# Nanobody design against a Paenibacillus peptidase

The target is a peptidase from Paenibacillus sp. Soil787.

Target sequence: MDYIDITSENPQILYDYPIVCIFGGDPFYLLDEIKKAKVDDILIDIKERGGSIVMGHSSGAAVLGKTIIHANILHPEWNNIGLADFDAIGIIQEIILPHHNRYHGREQTLVDLEMKENIKLTRIEDGHYLVI

Starting nanobody, numbered sequentially along the chain: QVQLQESGGGLVQAGGSLRLSCAASGRTRSIATMGWFRQAPGKEREFVATVDWLDGSTVYADFVKGRFTLSRDNAKNMVYLQMNSLKPEDTAVYYCGAQLIYISVSGTSRGYYWGQGTQVTVSS

Modelled complex:
């Protein structure tokens, strides 16, 4: 088995694998599905037990952090499901901004967000993974 | 599950144009990227173009950049490939492909879900 569709498959099998990588898309839909399936609890438990690597790409990296509130502030039009709770998995205490290279010419927008919300964004570029 | 259905293929003269369409249905909220690949007889399937479903950023293979344009309609769950200045070497089955959100247990490779393909034939 190479992939788990978290919307339809039993997430308990994640305990059996040494490497688990979240591939993202719509961050609001992804986070909502992770929490509904309690995949967040499983990933935290896997990391606490040790012996496995948890990775994320794109919004899959963002959901491993503290919150995705920045995604809603920057891109409220992406929140088609109307997600209201942006607390993420929280395996790490950073706030992850994926696709930083796509903000070329808009870095001041990110800086203003950080100042207004009193947060620090950990910026990652396309093609990079968060490894925990 | 996501189903992908291509249309718009056919026979065209060299120098001509075609517009391919791909409709996604099913669990379309899971779509992260959509785009096009092609496979000529006896060759491996090769990347043509993709678009990020949220921000609309596009990536093109070097060999088709400038002749093909990818566009999307998120409300209809559609992508389009406008193919201009077609050459006989563009003859292939063109496949719509999508990457979905999922959890990989086999590393960092990200797979595609495929349509059935549409034949494009460019005559000299």
């Amino acid at each position: 088995m190479d992939y788990i569709d978290i919307t339809s498959e039993n997430p308990q099998i994640l305990y059996d694998y040494p490497i688990v990588c979240i591939f993202g898309g719509d961050p609001f839909y992804l986070l909502d599905e992770i929490k509904k399936a309690k995949v967040d609890d499983i990933l935290i438990d896997i990391k606490e037990r040790g012996g496995s690597i948890v990775m994320g790409h794109s919004s899959g990296a963002a959901v491993l952090g503290k919150t995705i509130i920045h995604a809603n502030i920057l891109h409220p039009e992406w929140n088609n499901i109307g997600l209201a709770d942006f607390d993420a998995i929280g395996i790490i205490q950073e706030i992850i901004l994926p696709h930083h290279n796509r903000y070329h010419g808009r870095e001041q927008t990110l800086v203003d967000l950080e100042m207004k919300e009193n947060i620090k964004l950990t910026r990652i570029e396309d093609g990079h993974y968060l490894v925990i | 599950q996501v189903q992908l259905q291509e249309s718009g293929g056919g026979l065209v003269q060299a120098g001509g144009s075609l517009r391919l369409s791909c409709a996604a249905s099913g669990r379309t909220r899971s779509i992260a990227t959509m785009g096009w690949f092609r496979q000529a007889p006896g060759k491996e399937r090769e990347f043509v173009a993709t678009v990020d479903w949220l921000d609309g950023s596009t990536v093109y293979a070097d060999f088709v950049k400038g002749r093909f344009t990818l566009s999307r309609d998120n409300a209809k769950n559609m992508v389009y490939l406008q193919m201009n200045s077609l050459k006989p070497e563009d003859t292939a089955v063109y496949y719509c492909g999508a990457q979905l959100i999922y959890i990989s247990v086999s590393g960092t490779s990200r797979g595609y879900y495929w349509g059935q393909g549409t034949q494009v034939t460019v005559s000299s």

Every structure and binding outcome here was computed, and nothing was measured.

## 1. A32H and G111V

In the starting nanobody, the first baseline, A32 in CDR1 grazed target G24 and G25, while G111 in CDR3 had no steady partner. The candidate came out far behind in the prediction. H32 hydrogen-bonded to target G24's backbone and V111 reached target Y3, but binder R110 lost its hold on target G24 and F23. The larger side chains may have displaced it.

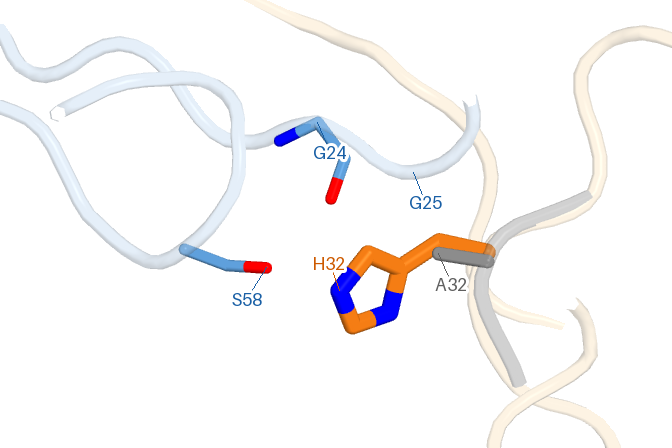
A32H beside target G24, G25 and S58, with the old side chain gray, the new one orange and target residues blue. Each close-up shows one of several predicted models, with close polar atoms joined by dashes; a bond that most other predictions lack is treated as absent in the text.

## 2. A32N, S104E and T108S

Alongside A32, this candidate changed two CDR3 residues: S104, which paired backbones with target C21 and touched F23, and T108, which met target M55 and Y129. Predicted binding was much weaker. No reliable pose emerged, leaving the cause unclear.

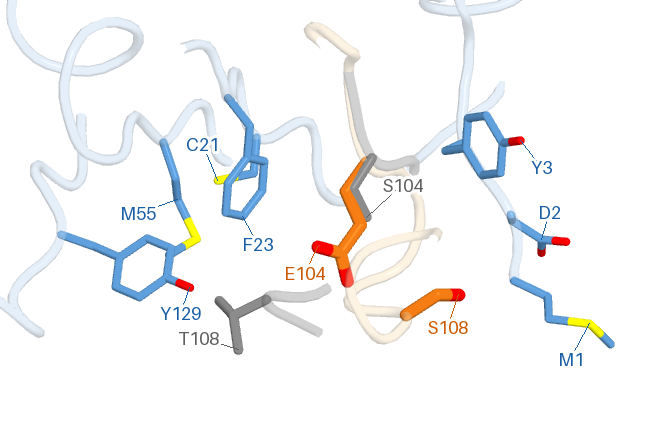
S104E and T108S near target Y3, C21, F23, M55 and Y129.

## 3. R29L, S30T and S109D

In CDR1, R29 lay against target Y29 and I81, and S30 brushed that tyrosine. S109 in CDR3 skimmed target F23. This candidate came out ahead in the prediction and became the baseline. Binder L29 and T30 both packed against target Y29, and D109 against F23, while binder T108 switched to target Y3. Extra nonpolar surface beside the tyrosine ring may have helped, though no change was tested alone.

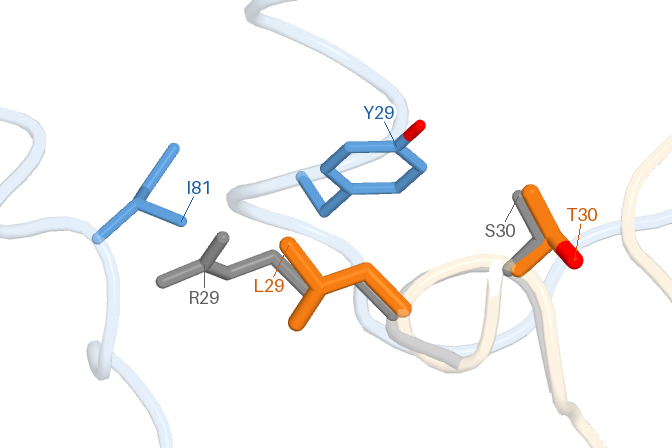
R29L and S30T with target Y29 and I81.

## 4. L29Y and T30V

Both original CDR1 residues rested on target Y29. With these replacements, predicted binding was far weaker. Both still touched the tyrosine, but binder Q1 lost a hydrogen bond to target D5, and D109 traded target F23 for Y3. These shifts do not clearly explain so large a drop.

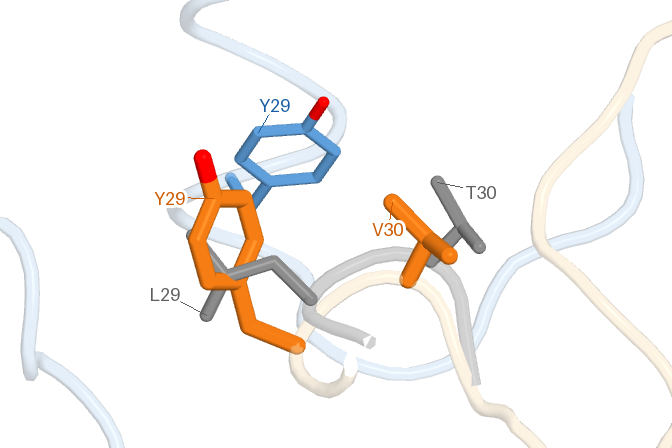
L29Y and T30V beside target Y29.

## 5. A32P, D55E and S104R

Binder A32 bordered target G24 and G25, and S104 touched target Y3, C21 and F23. D55 in CDR2 met target W78 and formed a salt bridge with R102. The candidate fell far behind in the prediction, with no dependable pose. Proline could have distorted CDR1, or arginine crowded the paired backbones, but neither explanation was isolated.

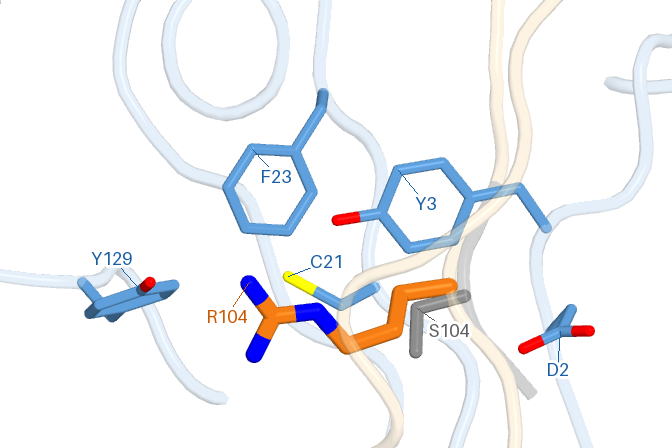
S104R near target Y3, C21 and F23.

## 6. L54I, L100G and Y102K

L54 in CDR2 nestled against target D26, P27 and W78. In CDR3, L100 grazed target F23, while Y102 paired backbones with it and touched Y3. Predicted binding was much weaker, and the placement was uncertain. Glycine may have loosened CDR3, although the other changes could equally be responsible.

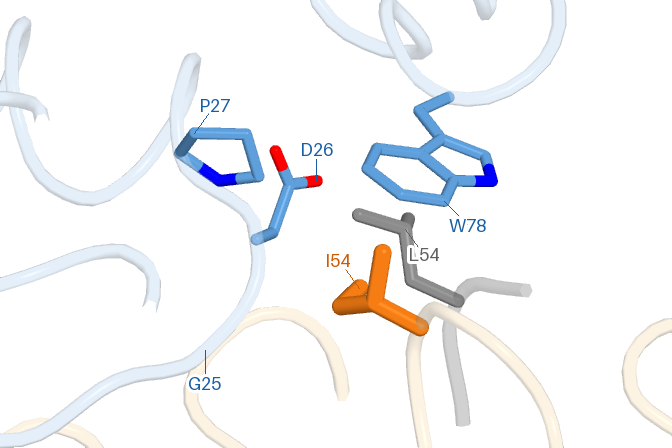
L54I with target G25, D26, P27 and W78.

## 7. Y102T and G111P

Binder Y102 spanned target Y3 and F23, whereas G111 lacked a lasting contact. Predicted binding was stronger, and both changes entered the baseline. T102 kept the backbone pairing and packing with target F23, while P111 took up contact with Y3. Threonine suits extended strands and proline restricts motion, so together they may have steadied CDR3.

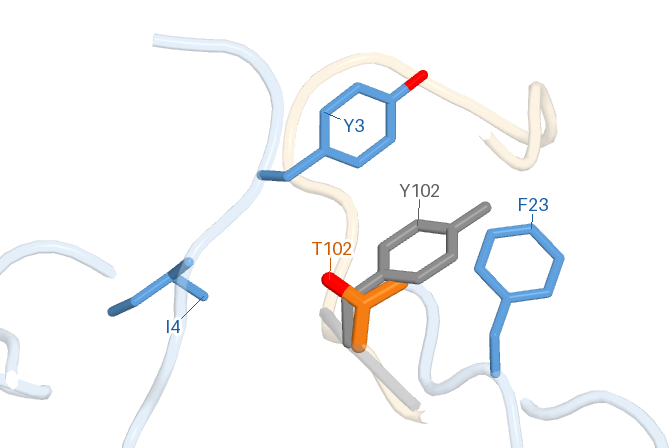
Y102T beside target Y3, I4 and F23.

## 8. I101L, T102N and S104E

In CDR3, I101 touched target G24, G25, Y29 and L30, T102 paired with target F23, and S104 with C21. The candidate came out behind in the prediction. The backbone bonds survived, but L101 lost target G25, N102 packed against Y3 instead of F23, and binder P111 left Y3. Asparagine may have fitted poorly between those rings. Since this pose accommodated E104, that change need not have caused candidate 2's uncertain placement.

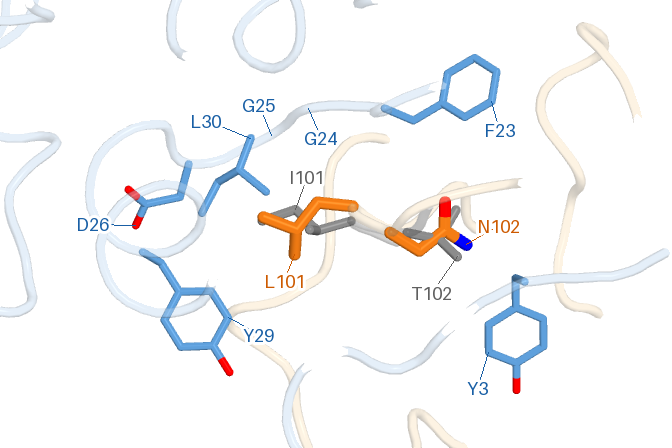
I101L and T102N with target Y3, F23, G24, G25, Y29 and L30.

## 9. L54M, I101Q and R110A

Binder L54 contacted target D26 and W78, I101 lay against target G24, G25, Y29 and L30, and R110 touched target F23 and hydrogen-bonded to G24. The prediction put this candidate ahead, making it the baseline. M54 additionally reached target G25, while Q101 kept most of isoleucine's contacts and hydrogen-bonded to target E33. A110 retained only F23. Glutamine plausibly suited a site with both nonpolar and acidic neighbors, though the credit cannot be divided.

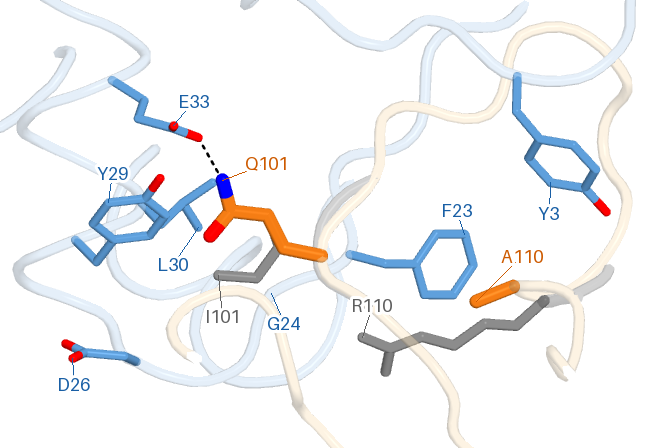
I101Q and R110A near target F23, G24, Y29, L30 and E33.

## 10. L29F, S57T and T102H

Binder L29 leaned on target Y29, S57 in CDR2 on target R102, and T102 on target F23. Predicted binding was far weaker. F29 added target N80 and I81, T57 stayed put, and H102 added Y3, while binder D109 lost a hydrogen bond to target Y129. Bulkier residues may have strained the fit despite touching more of the target.

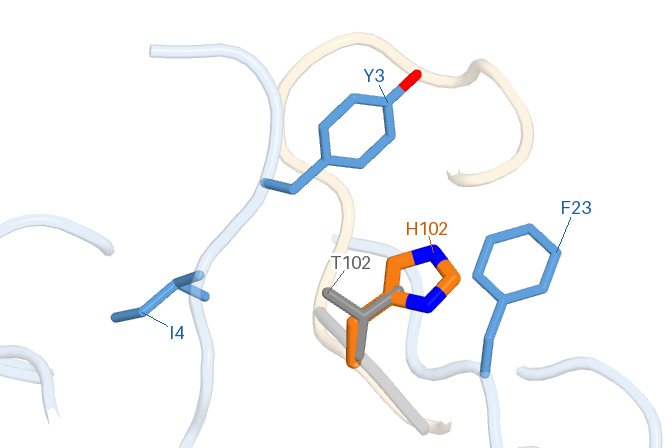
T102H with target Y3, I4 and F23.

## 11. R27Y, T102V and S106K

R27 in CDR1 formed salt bridges with target D5 and E33 and hydrogen-bonded to T7. Binder T102 touched target F23, and S106 in CDR3 touched D2. This candidate finished far behind in the prediction. Y27 gave up all three partners for a hydrogen bond to target Y29, and V102 shifted its packing to Y3. K106 gained a salt bridge with target D2, which apparently could not offset the losses.

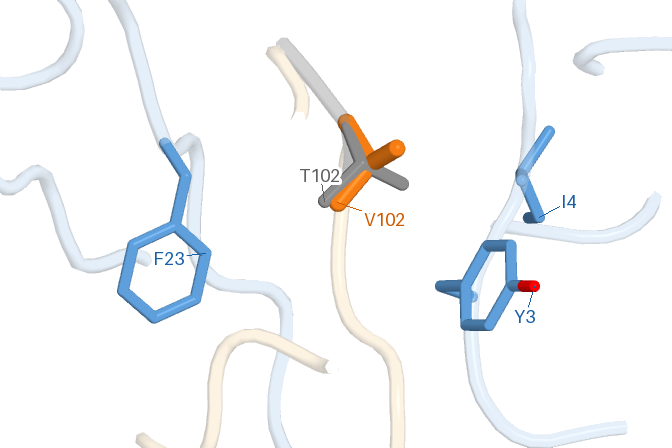
T102V next to target Y3, I4 and F23.

## 12. R27F and S57F

Binder R27 engaged target D5, T7 and E33, while S57 rested against target R102. Again, predicted binding was much weaker. F57 kept its partner, but F27 made no steady contact and neighboring CDR1 contacts rearranged. Together with candidate 11, this suggested that the acidic patch favored a positive side chain over an aromatic one.

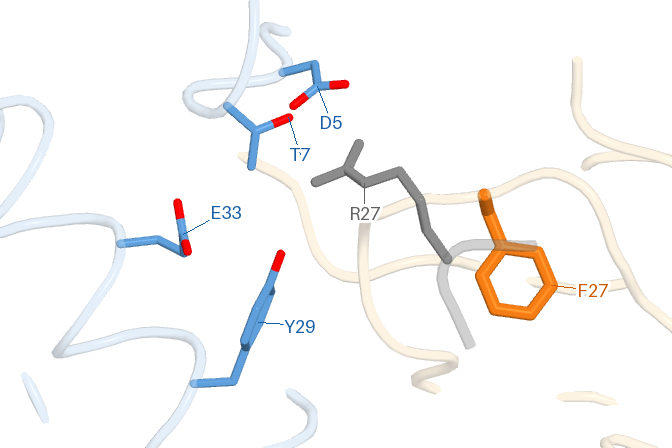
R27F near target D5, T7, Y29 and E33.

## 13. Q101F, S104K and V105I

In CDR3, Q101 hydrogen-bonded to target E33, S104 paired with C21, and V105 paired with D2 while touching I4 and Y17. The prediction placed the candidate far behind, without a trustworthy pose. Phenylalanine could not supply glutamine's hydrogen bond, and three larger side chains may have overfilled the site.

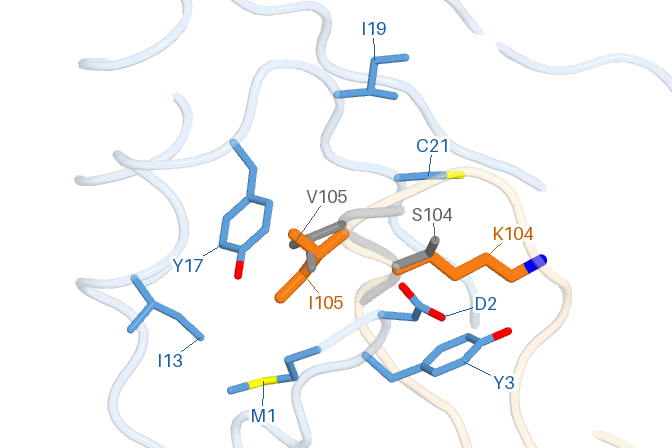
V105I and S104K with target D2, Y3, Y17 and C21.

## 14. L29W, I31L and I103Q

In CDR1, L29 touched target Y29 and I31 brushed G25. I103 in CDR3 paired backbones with target I4. Predicted binding was far weaker, and no convincing pose formed. Glutamine may have been too polar for a position that had also touched target I6 and L14 in the starting design, or tryptophan too bulky.

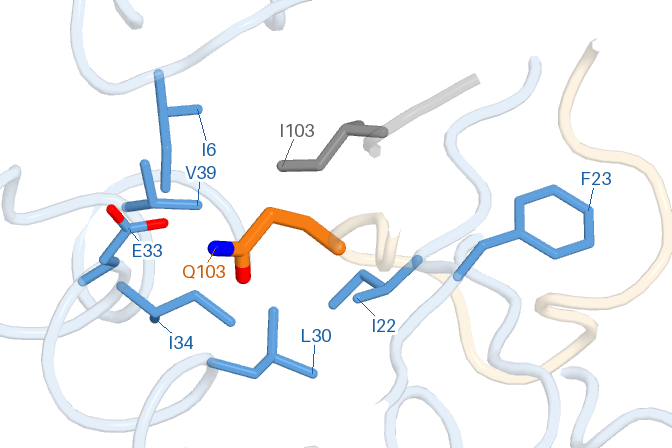
I103Q, overlaid on the baseline's pose, among target I6, I22, F23, L30 and I34.

## 15. M54L, T108S and P111G

Binder M54 contacted target G25, D26 and W78, while T108 and P111 both engaged target Y3. The candidate, which restored two starting residues, came out far behind in the prediction. L54 lost target G25 and the backbone hydrogen bond to W78, S108 moved to target M55 and Y129, and G111 hydrogen-bonded to Y3. Binder Q101 also left target Y29 and L30, perhaps because glycine loosened CDR3.

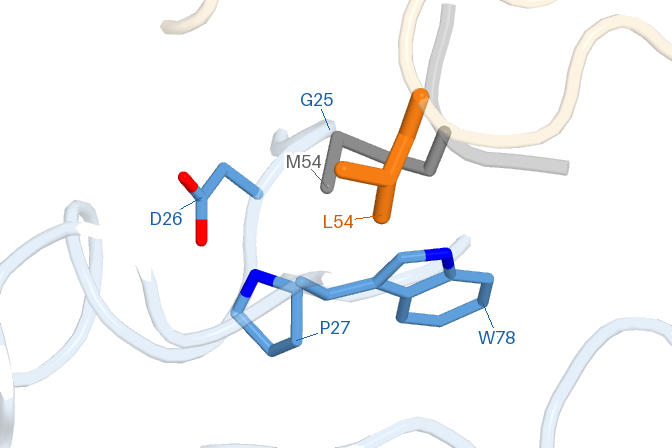
M54L beside target G25, D26, P27 and W78.

## The resulting design

Candidate 9 was the best overall, far ahead of the start in the prediction and with a confidently modelled interface. It carried R29L, S30T, L54M, I101Q, Y102T, S109D, R110A and G111P.

Final sequence: QVQLQESGGGLVQAGGSLRLSCAASGRTLTIATMGWFRQAPGKEREFVATVDWMDGSTVYADFVKGRFTLSRDNAKNMVYLQMNSLKPEDTAVYYCGAQLQTISVSGTDAPYYWGQGTQVTVSS

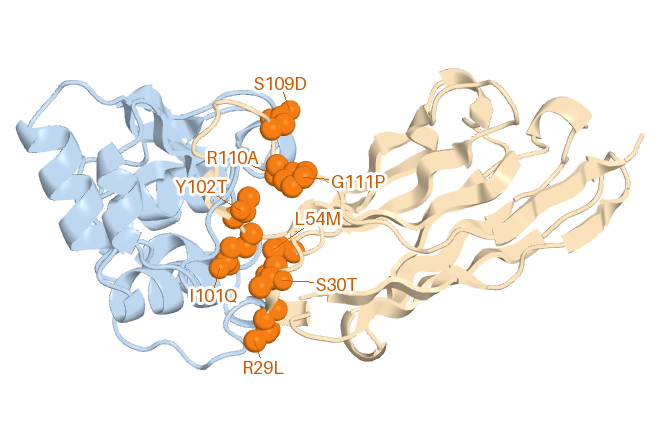
The final complex, with the target pale blue, the binder pale orange and changed side chains as orange spheres.

## What the target wants

The predictions favor a CDR3 whose residues 102–105 pair backbones with target F23, I4, C21 and D2. They favor threonine at binder 102, hydrophobic residues at 103 and 105, small serine at 104, and proline at 111 against target Y3. Glutamine at 101 offers both packing and a hydrogen bond to target E33.

In CDR1, they favor positive R27 facing target D5 and E33, with leucine and threonine at 29 and 30 against target Y29. In CDR2, they favor acidic D52 and D55 around target R102, and flexible M54 beside target W78.

They argue against aromatics at binder 27 or 29, larger residues at 32, and long charged side chains at 104. Because changes always came in groups, these preferences remain inferences.